Designing a minibinder for a Neisseriaceae HEAT repeat protein

The target is a HEAT repeat domain-containing protein from Neisseriaceae, and the sequence here may be just one domain of it.

Target sequence: MTDKSKTEKLISSDDKQSVIDGILDMVFNSKAYEVPWISEKLMELSKNKDLDIAGLSLTCFGHLARLHSNIGDYDKVIPLLHSKQDDPELQGRAEDALEDISLFLSENH

Starting minibinder, 75 residues: QRDPEYGREVLRVYNPDDPDDYYEFYIDYFTDSDGKEYYFVDAFRVINGRRELLDQVVVNNEADALRAILDVILQ

The predicted pose of the binder on its target:
């Protein structure tokens, strides 16, 4: 990510577009050593009331797997994704993230 | 234009002379509740089952997503 302080301000904003912009910057401009911090932020954001933000946060675990073969704390992230499979609004995004994780973590060993 | 809520597509472009060497594109798309579109294009080259990331872009329309795919193929 280009600036961690700016990213934290964006993802904590009351403005939906600012939160989305912050998520996209921190994930798609991510460096490998940043993945643990980014993963923690995505887990927090997955609980957001706005389904666009929560859904994007789940999808971004799949993108971390594609980019870095690393999703952060596996033992926390996987149960969180499974818990979202019970939510009809988020089930599809959680399942796609799990599929990416299975493919890209197992194939890049 | 596709139904704009959420979707995922995988495109593979094979070398006819080598089935173990091909491009693979993951295209994720969604439209947020304000109508803004997002297209995520991840481009890989797959050689003997191993993926190498070639490019990753986020764009706001299908035409730019297709351009990103073509740019990889035509390099």
């Amino acid at each position: 990510m280009t600036d961690k302080s700016k990213t934290e301000k964006l993802i904590s904003s009351d403005d939906k577009q600012s939160v989305i912009d912050g998520i996209l910057d921190m994930v798609f401009n991510s460096k490998a050593y940043e993945v643990p911090w980014i993963s923690e932020k995505l887990m927090e954001l997955s609980k957001n009331k706005d389904l666009d933000i929560a859904g994007l946060s789940l999808t971004c675990f799949g993108h971390l797997a594609r980019l870095h073969s690393n999703i952060g704390d596996y033992d926390k992230v996987i149960p969180l994704l499974h818990s979202k499979q019970d939510d009809p609004e988020l089930q599809g995004r959680a399942e796609d993230a799990l599929e990416d994780i299975s493919l890209f973590l197992s194939e890049n060993h | 234009q596709r139904d704009p809520e959420y979707g995922r597509e995988v495109l593979r472009v094979y070398n006819p002379d080598d089935p173990d060497d091909y491009y693979e594109f993951y295209i994720d798309y969604f439209t947020d509740s304000d109508g803004k579109e997002y297209y995520f294009v991840d481009a890989f080259r797959v050689i003997n089952g191993r993926r190498e990331l070639l490019d990753q872009v986020v764009v706001n329309n299908e035409a730019d997503a297709l351009r990103a795919i073509l740019d990889v193929i035509l390099q």

The site is mostly helical. Target I20, L24, F28, L56 and L67 form a nonpolar surface, with K16, D50 and D52 at one edge. Elsewhere the target offers basic R66 and R93, acidic D96, E99 and D100, and nonpolar L103 and F104. The binder faces this site with four strands.

All structures and binding effects here are computed, and none is measured. Each candidate mutates the working design, meaning the best binder so far, and is compared with it.

Binder S33, in a loop, hydrogen bonds to target K16 and D52. Is binding weaker or stronger with S33D?

Prediction: Neither. D33 forms a salt bridge with target K16 but sits near acidic D50 and D52, so attraction and repulsion may cancel. The starting binder remains the working design.

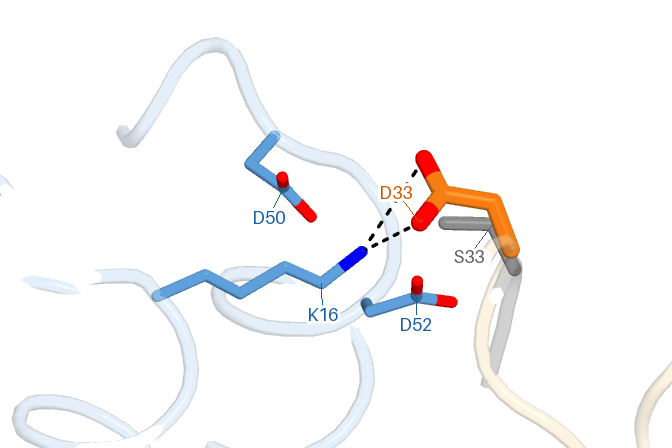
S33D beside target K16, D50 and D52, with the old side chain gray, the new one orange and target residues blue. Throughout, dashed lines are the polar contacts of just the one model drawn; the text goes by what most predictions agree on, which may be fewer bonds.

Binder D28, on strand 2, pairs with target R66 and lies near D100, while binder R51, on strand 4, pairs with target E107. Does D28H/R51M improve binding?

Prediction: No, it makes binding worse. No reliable bound structure emerges. Removing charged partners for the target may be costly, but neither mutation can be blamed alone, and both are dropped.

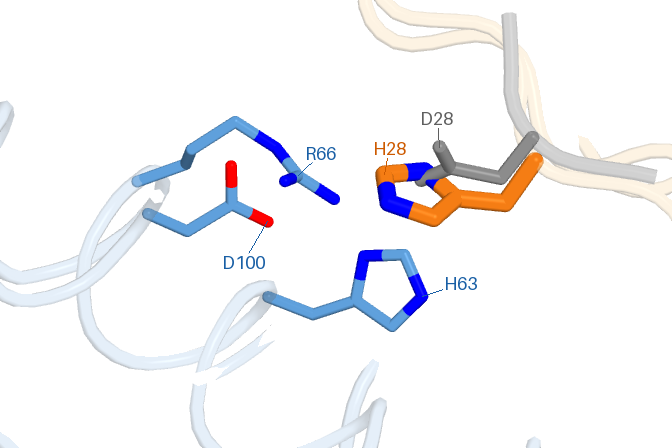
D28H with target H63, R66 and D100.

Binder Y26, on strand 2, rests against target R66, L103 and F104. After Y26D, how well does this binder bind?

Prediction: Probably less well than before. Its placement on the target becomes uncertain. A short, charged aspartate is presumably a poor substitute for a ring covering nonpolar side chains, and Y26 stays.

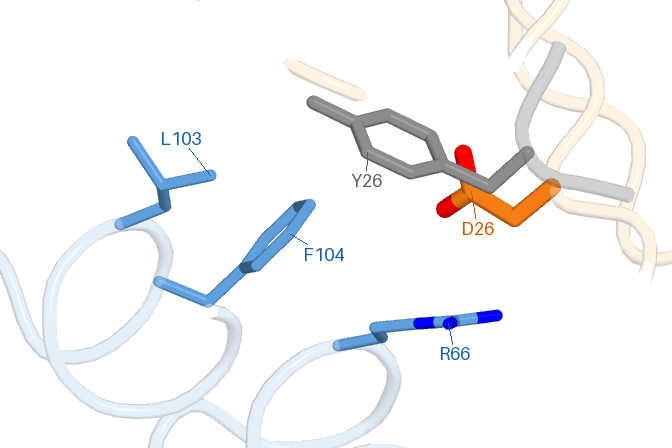
Y26D with target R66, L103 and F104.

Binder K36, on strand 3, only grazes target Q17. Does K36H affect how the binder binds?

Prediction: It doesn't appear to. H36 hydrogen bonds to target Q17, while other contacts come and go, including the loss of binder Y6's bond to target D96. These shifts may balance out. The mutation is not kept.

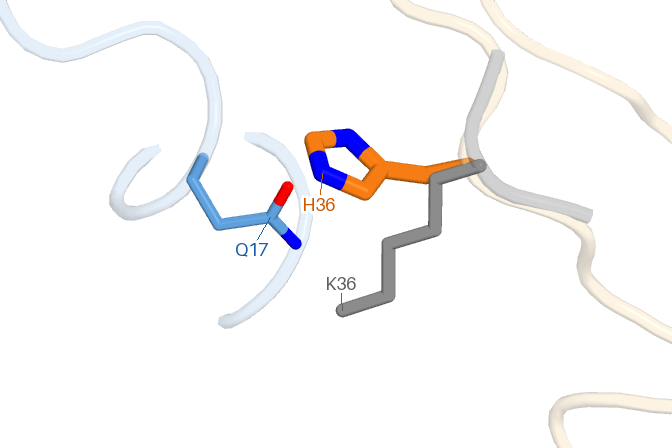
K36H with target Q17.

Binder R8, on strand 1, contacts target D96 and forms salt bridges with E99 and D100, though it lies near positive R66. Binder F44, on strand 3, leans on target F104. Should we expect R8W/F44V to boost binding?

Prediction: No, expect a large decline. The complex cannot be modelled with confidence. Bulky, neutral tryptophan plausibly suits the acidic patch poorly, although its effect cannot be separated from that of F44V. Both are discarded.

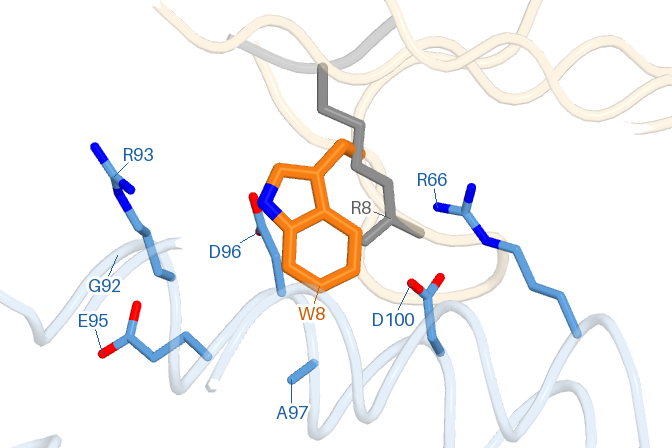
R8W, laid onto the earlier design's pose, with target residues including R66, D96 and D100.

Binder S33 still hydrogen bonds to target K16 and D52. True or false: the S33T variant binds less tightly than the working design?

Prediction: False; binding is roughly equal. Threonine preserves the hydroxyl and those bonds, and its added contact with target D52 seems to matter little. S33 stays.

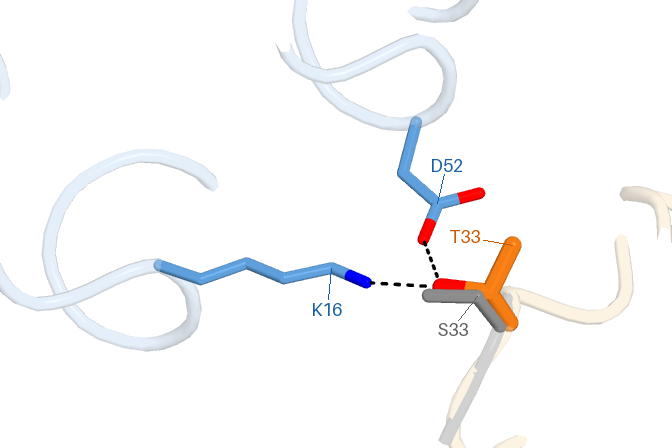
S33T with target K16 and D52.

Binder Q56, on strand 4, lies against target F28 and L67. Is binding weaker or stronger with Q56V?

Prediction: Stronger. V56 touches target F28, and binder L53 now reaches target L67, among other shifts. Valine favors strands and probably suits this oily surface better than a polar amide does. Q56V joins the working design.

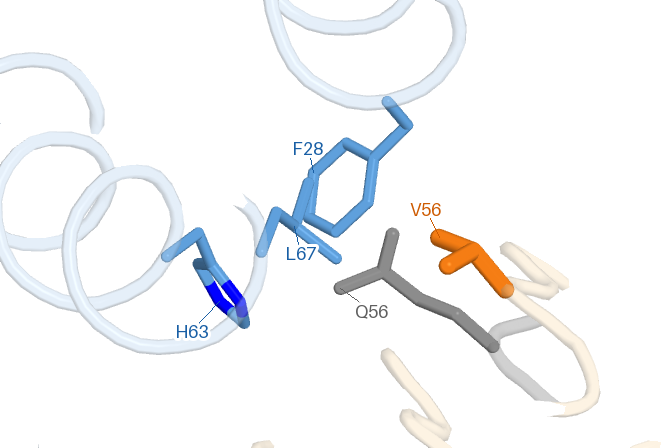
Q56V with target F28, H63 and L67.

Binder D3, in a loop, has no lasting contact with the target, and binder D32, on strand 2, sits against target D52. Does D3E/D32L improve binding?

Prediction: Yes. L32 nestles against target I20 and D52, while E3 still finds no steady partner. Trading charge repulsion for nonpolar contact at position 32 is a plausible explanation, though neither mutation is tested alone. Both are carried forward.

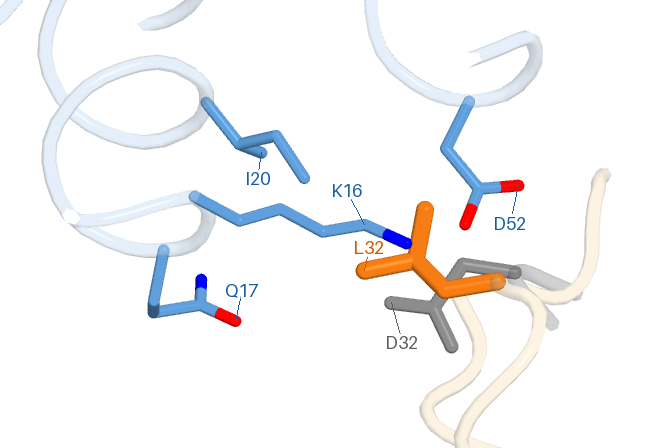
D32L with target K16, Q17, I20 and D52.

Binder Y6, on strand 1, lies along target G92, R93 and D96 and hydrogen bonds to D96. Binder L32 touches target I20 and D52. After Y6L/L32Y, how well does this binder bind?

Prediction: Probably less well than before. L6 retains only target G92, and Y32 only target D52. Either the lost hydrogen bond or the reduced surface contact could be responsible. Neither mutation is kept.

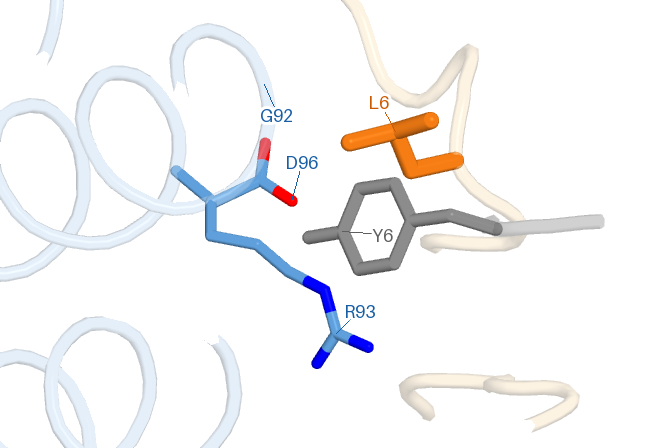
Y6L with target G92, R93 and D96, the old binder laid onto the new pose.

Binder F40, on strand 3, sits among target L24, F28, L56, T59 and H63. Binder V58, on strand 4, also touches target F28. Does F40T/V58M affect binding?

Prediction: It seems to: binding weakens. T40 reaches only target F28, and M58 shifts to target L24. Threonine is probably too small to fill the ring's space, and methionine does not appear to compensate. The pair is dropped.

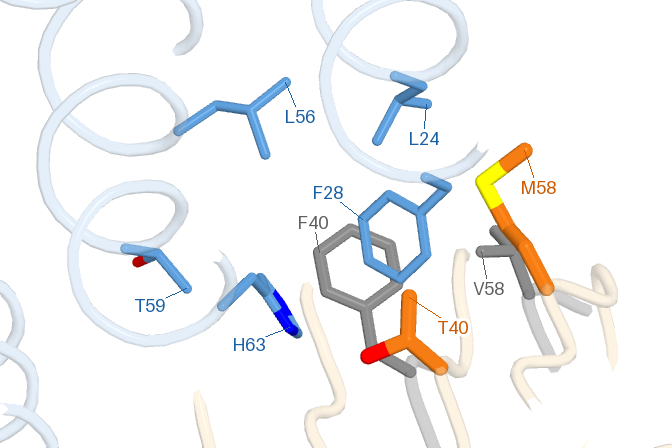
F40T/V58M with target L24, F28, L56, T59 and H63.

Binder Y6 contacts target G92, R93 and D96. Binder D28 now touches target T59, hydrogen bonds to H63 and pairs with R66. Should we expect Y6R/D28N to boost binding?

Prediction: No, expect little change. R6 forms a salt bridge with target D96 and bonds to the backbone of G92, while N28 has just a hydrogen bond to target R66. One charge pair may offset the loss of another. The working design is unchanged.

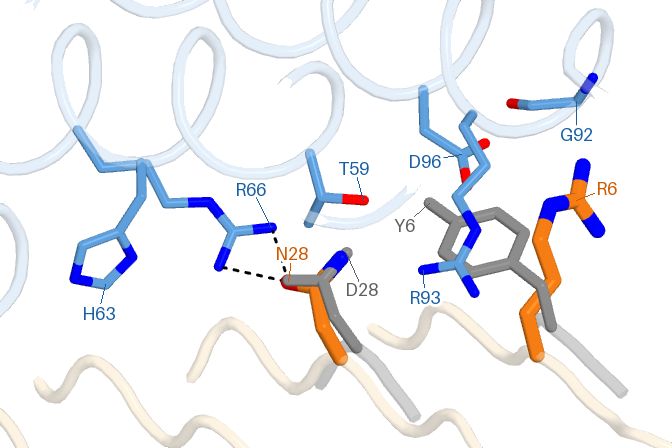
Y6R/D28N with target T59, H63, R66, G92, R93 and D96.

Binder L53, on strand 4, rests on target L67. True or false: the L53W variant binds less tightly than the working design?

Prediction: True, it binds less tightly. W53 gains no partner beyond target L67, and binder R51 loses contact with target L103. The larger ring may disturb its neighbors, and L53 stays.

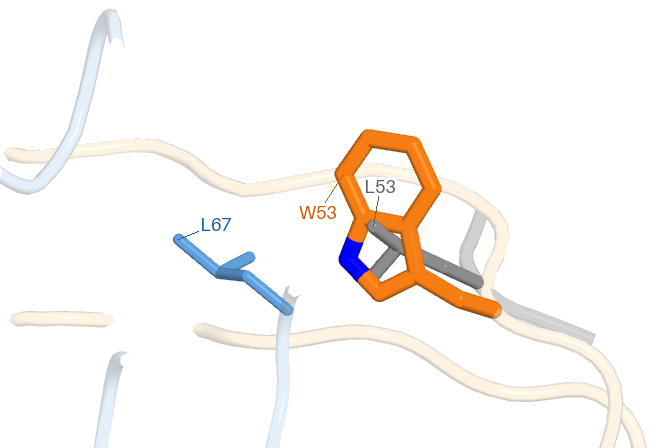
L53W with target L67.

Binder F30, on strand 2, touches target L56. Binder R51 lies across target L103 and F104 and pairs with E107. Is binding weaker or stronger with F30D/R51M?

Prediction: Weaker. D30 gains a salt bridge with target R93, but M51 holds only target F104. Binder L32 and F40 also lose target I20 and L56, respectively. A charge beside the nonpolar surface, the missing arginine or both may be at fault. Neither mutation is kept.

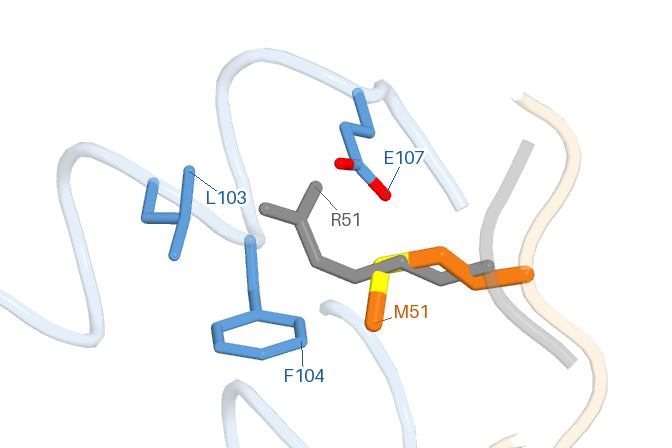
R51M with target L103, F104 and E107.

Binder S33, now next to L32, hydrogen bonds to target K16 and D52. Does S33D improve binding in this setting?

Prediction: Yes. D33 again pairs with target K16 near D50 and D52, so its contacts do not explain the different outcome. Perhaps the loop accepts a negative charge more readily now that binder D32 is gone. S33D enters the working design.

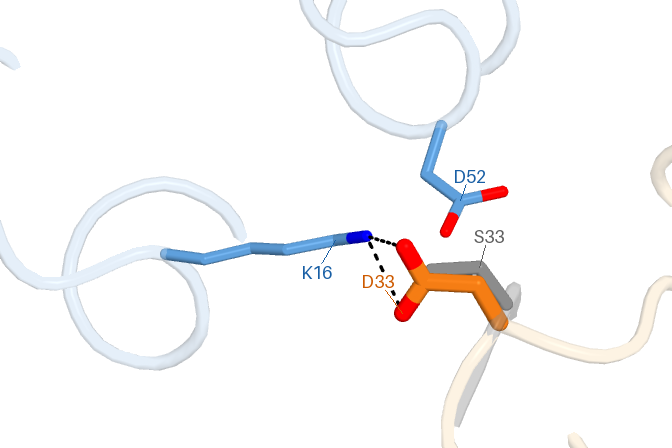
S33D with target K16 and D52.

Binder E5, in a loop, has no stable target partner. Binder F44 touches target R66 and F104, and binder V56 touches target F28. After E5G/F44S/V56L, how well does this binder bind?

Prediction: Probably better than before. Binder L56 spans target F28, H63 and L67. G5 only brushes target R93, but binder E3 now forms a salt bridge with it and reaches target L90 and G92. S44 hardly meets its old partners, and binder D28 loses its bridge to target R66. Fuller nonpolar contact and a more flexible loop may outweigh these losses. All three mutations are kept, with their separate effects unknown.

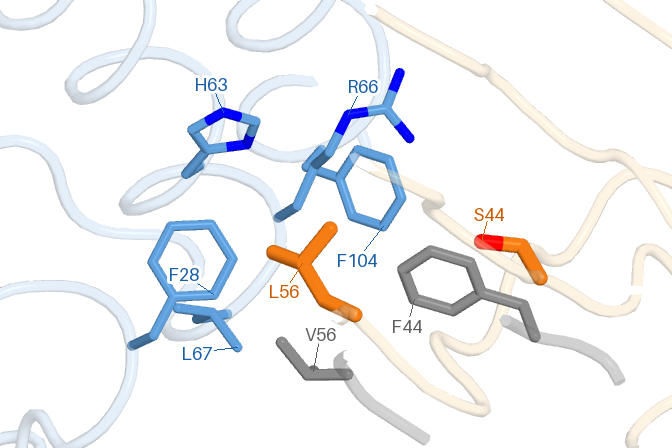
V56L and F44S with target F28, H63, R66, L67 and F104.

Binder D33 pairs with target K16 near D50 and D52, and makes a backbone hydrogen bond to target D52. Does D33Q affect binding?

Prediction: It doesn't appear to. Q33 keeps the backbone bond and sheds both the salt bridge and the repulsion, which may roughly cancel. D33 stays.

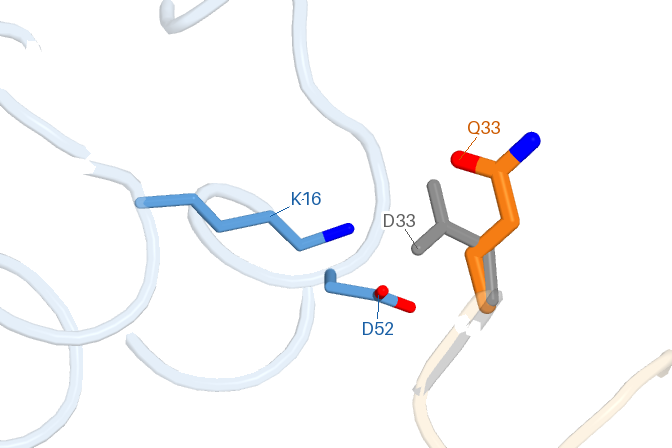
D33Q with target K16 and D52.

Binder F30 rests on target L56, and binder D42, on strand 3, forms a salt bridge with target R66. Should we expect F30I/D42A to boost binding?

Prediction: Yes, a boost is likely. I30 only skims target L56 and R93, while A42 and binder L53 touch target R66. These contacts do not readily explain the gain, though alanine may be easier to bury than aspartate. Both mutations are carried forward.

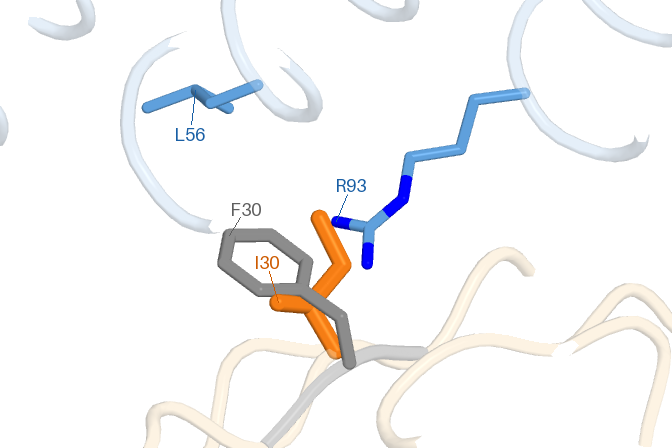
F30I with target L56 and R93.

This candidate is the best overall. It carries D3E/E5G/F30I/D32L/S33D/D42A/F44S/Q56L relative to the start and is predicted to bind far better, with a confidently modelled interface.

Final sequence: QREPGYGREVLRVYNPDDPDDYYEFYIDYITLDDGKEYYFVAASRVINGRRELLDLVVVNNEADALRAILDVILQ

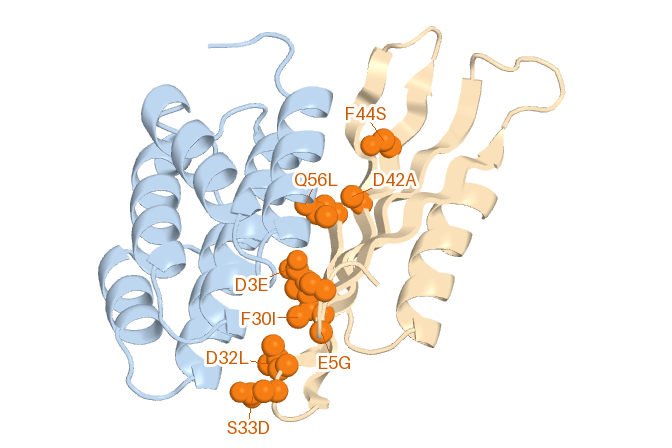
The final complex, with the target pale blue, the binder pale orange and side chains that differ from the start as orange spheres.

The predictions favor a binder that covers the target's nonpolar surface with well-sized hydrophobic side chains. Binder F40 sits among target L24, F28, L56 and H63, supported by binder Y38 and V58. Leucine suits binder positions 32, 53 and 56, which together reach target I20, F28 and L67. Binder Y26 and R51 cover the region around target L103 and F104.

Around this surface, the predictions favor complementary polar groups: binder R2 and R8 against target E95, D96, E99 and D100, binder E3 against target R93, and a hydrogen bond donor such as tyrosine at binder position 6. Binder position 33 accepts several polar residues, and positions 42 and 44 can be small.

The predictions argue against aspartate at binder position 26 and tryptophan at 53. With less certainty, because the mutations come in pairs, they also discourage replacing binder R8 or R51 with nonpolar residues, shrinking Y6 or F40, enlarging L32 or putting an acid at position 30.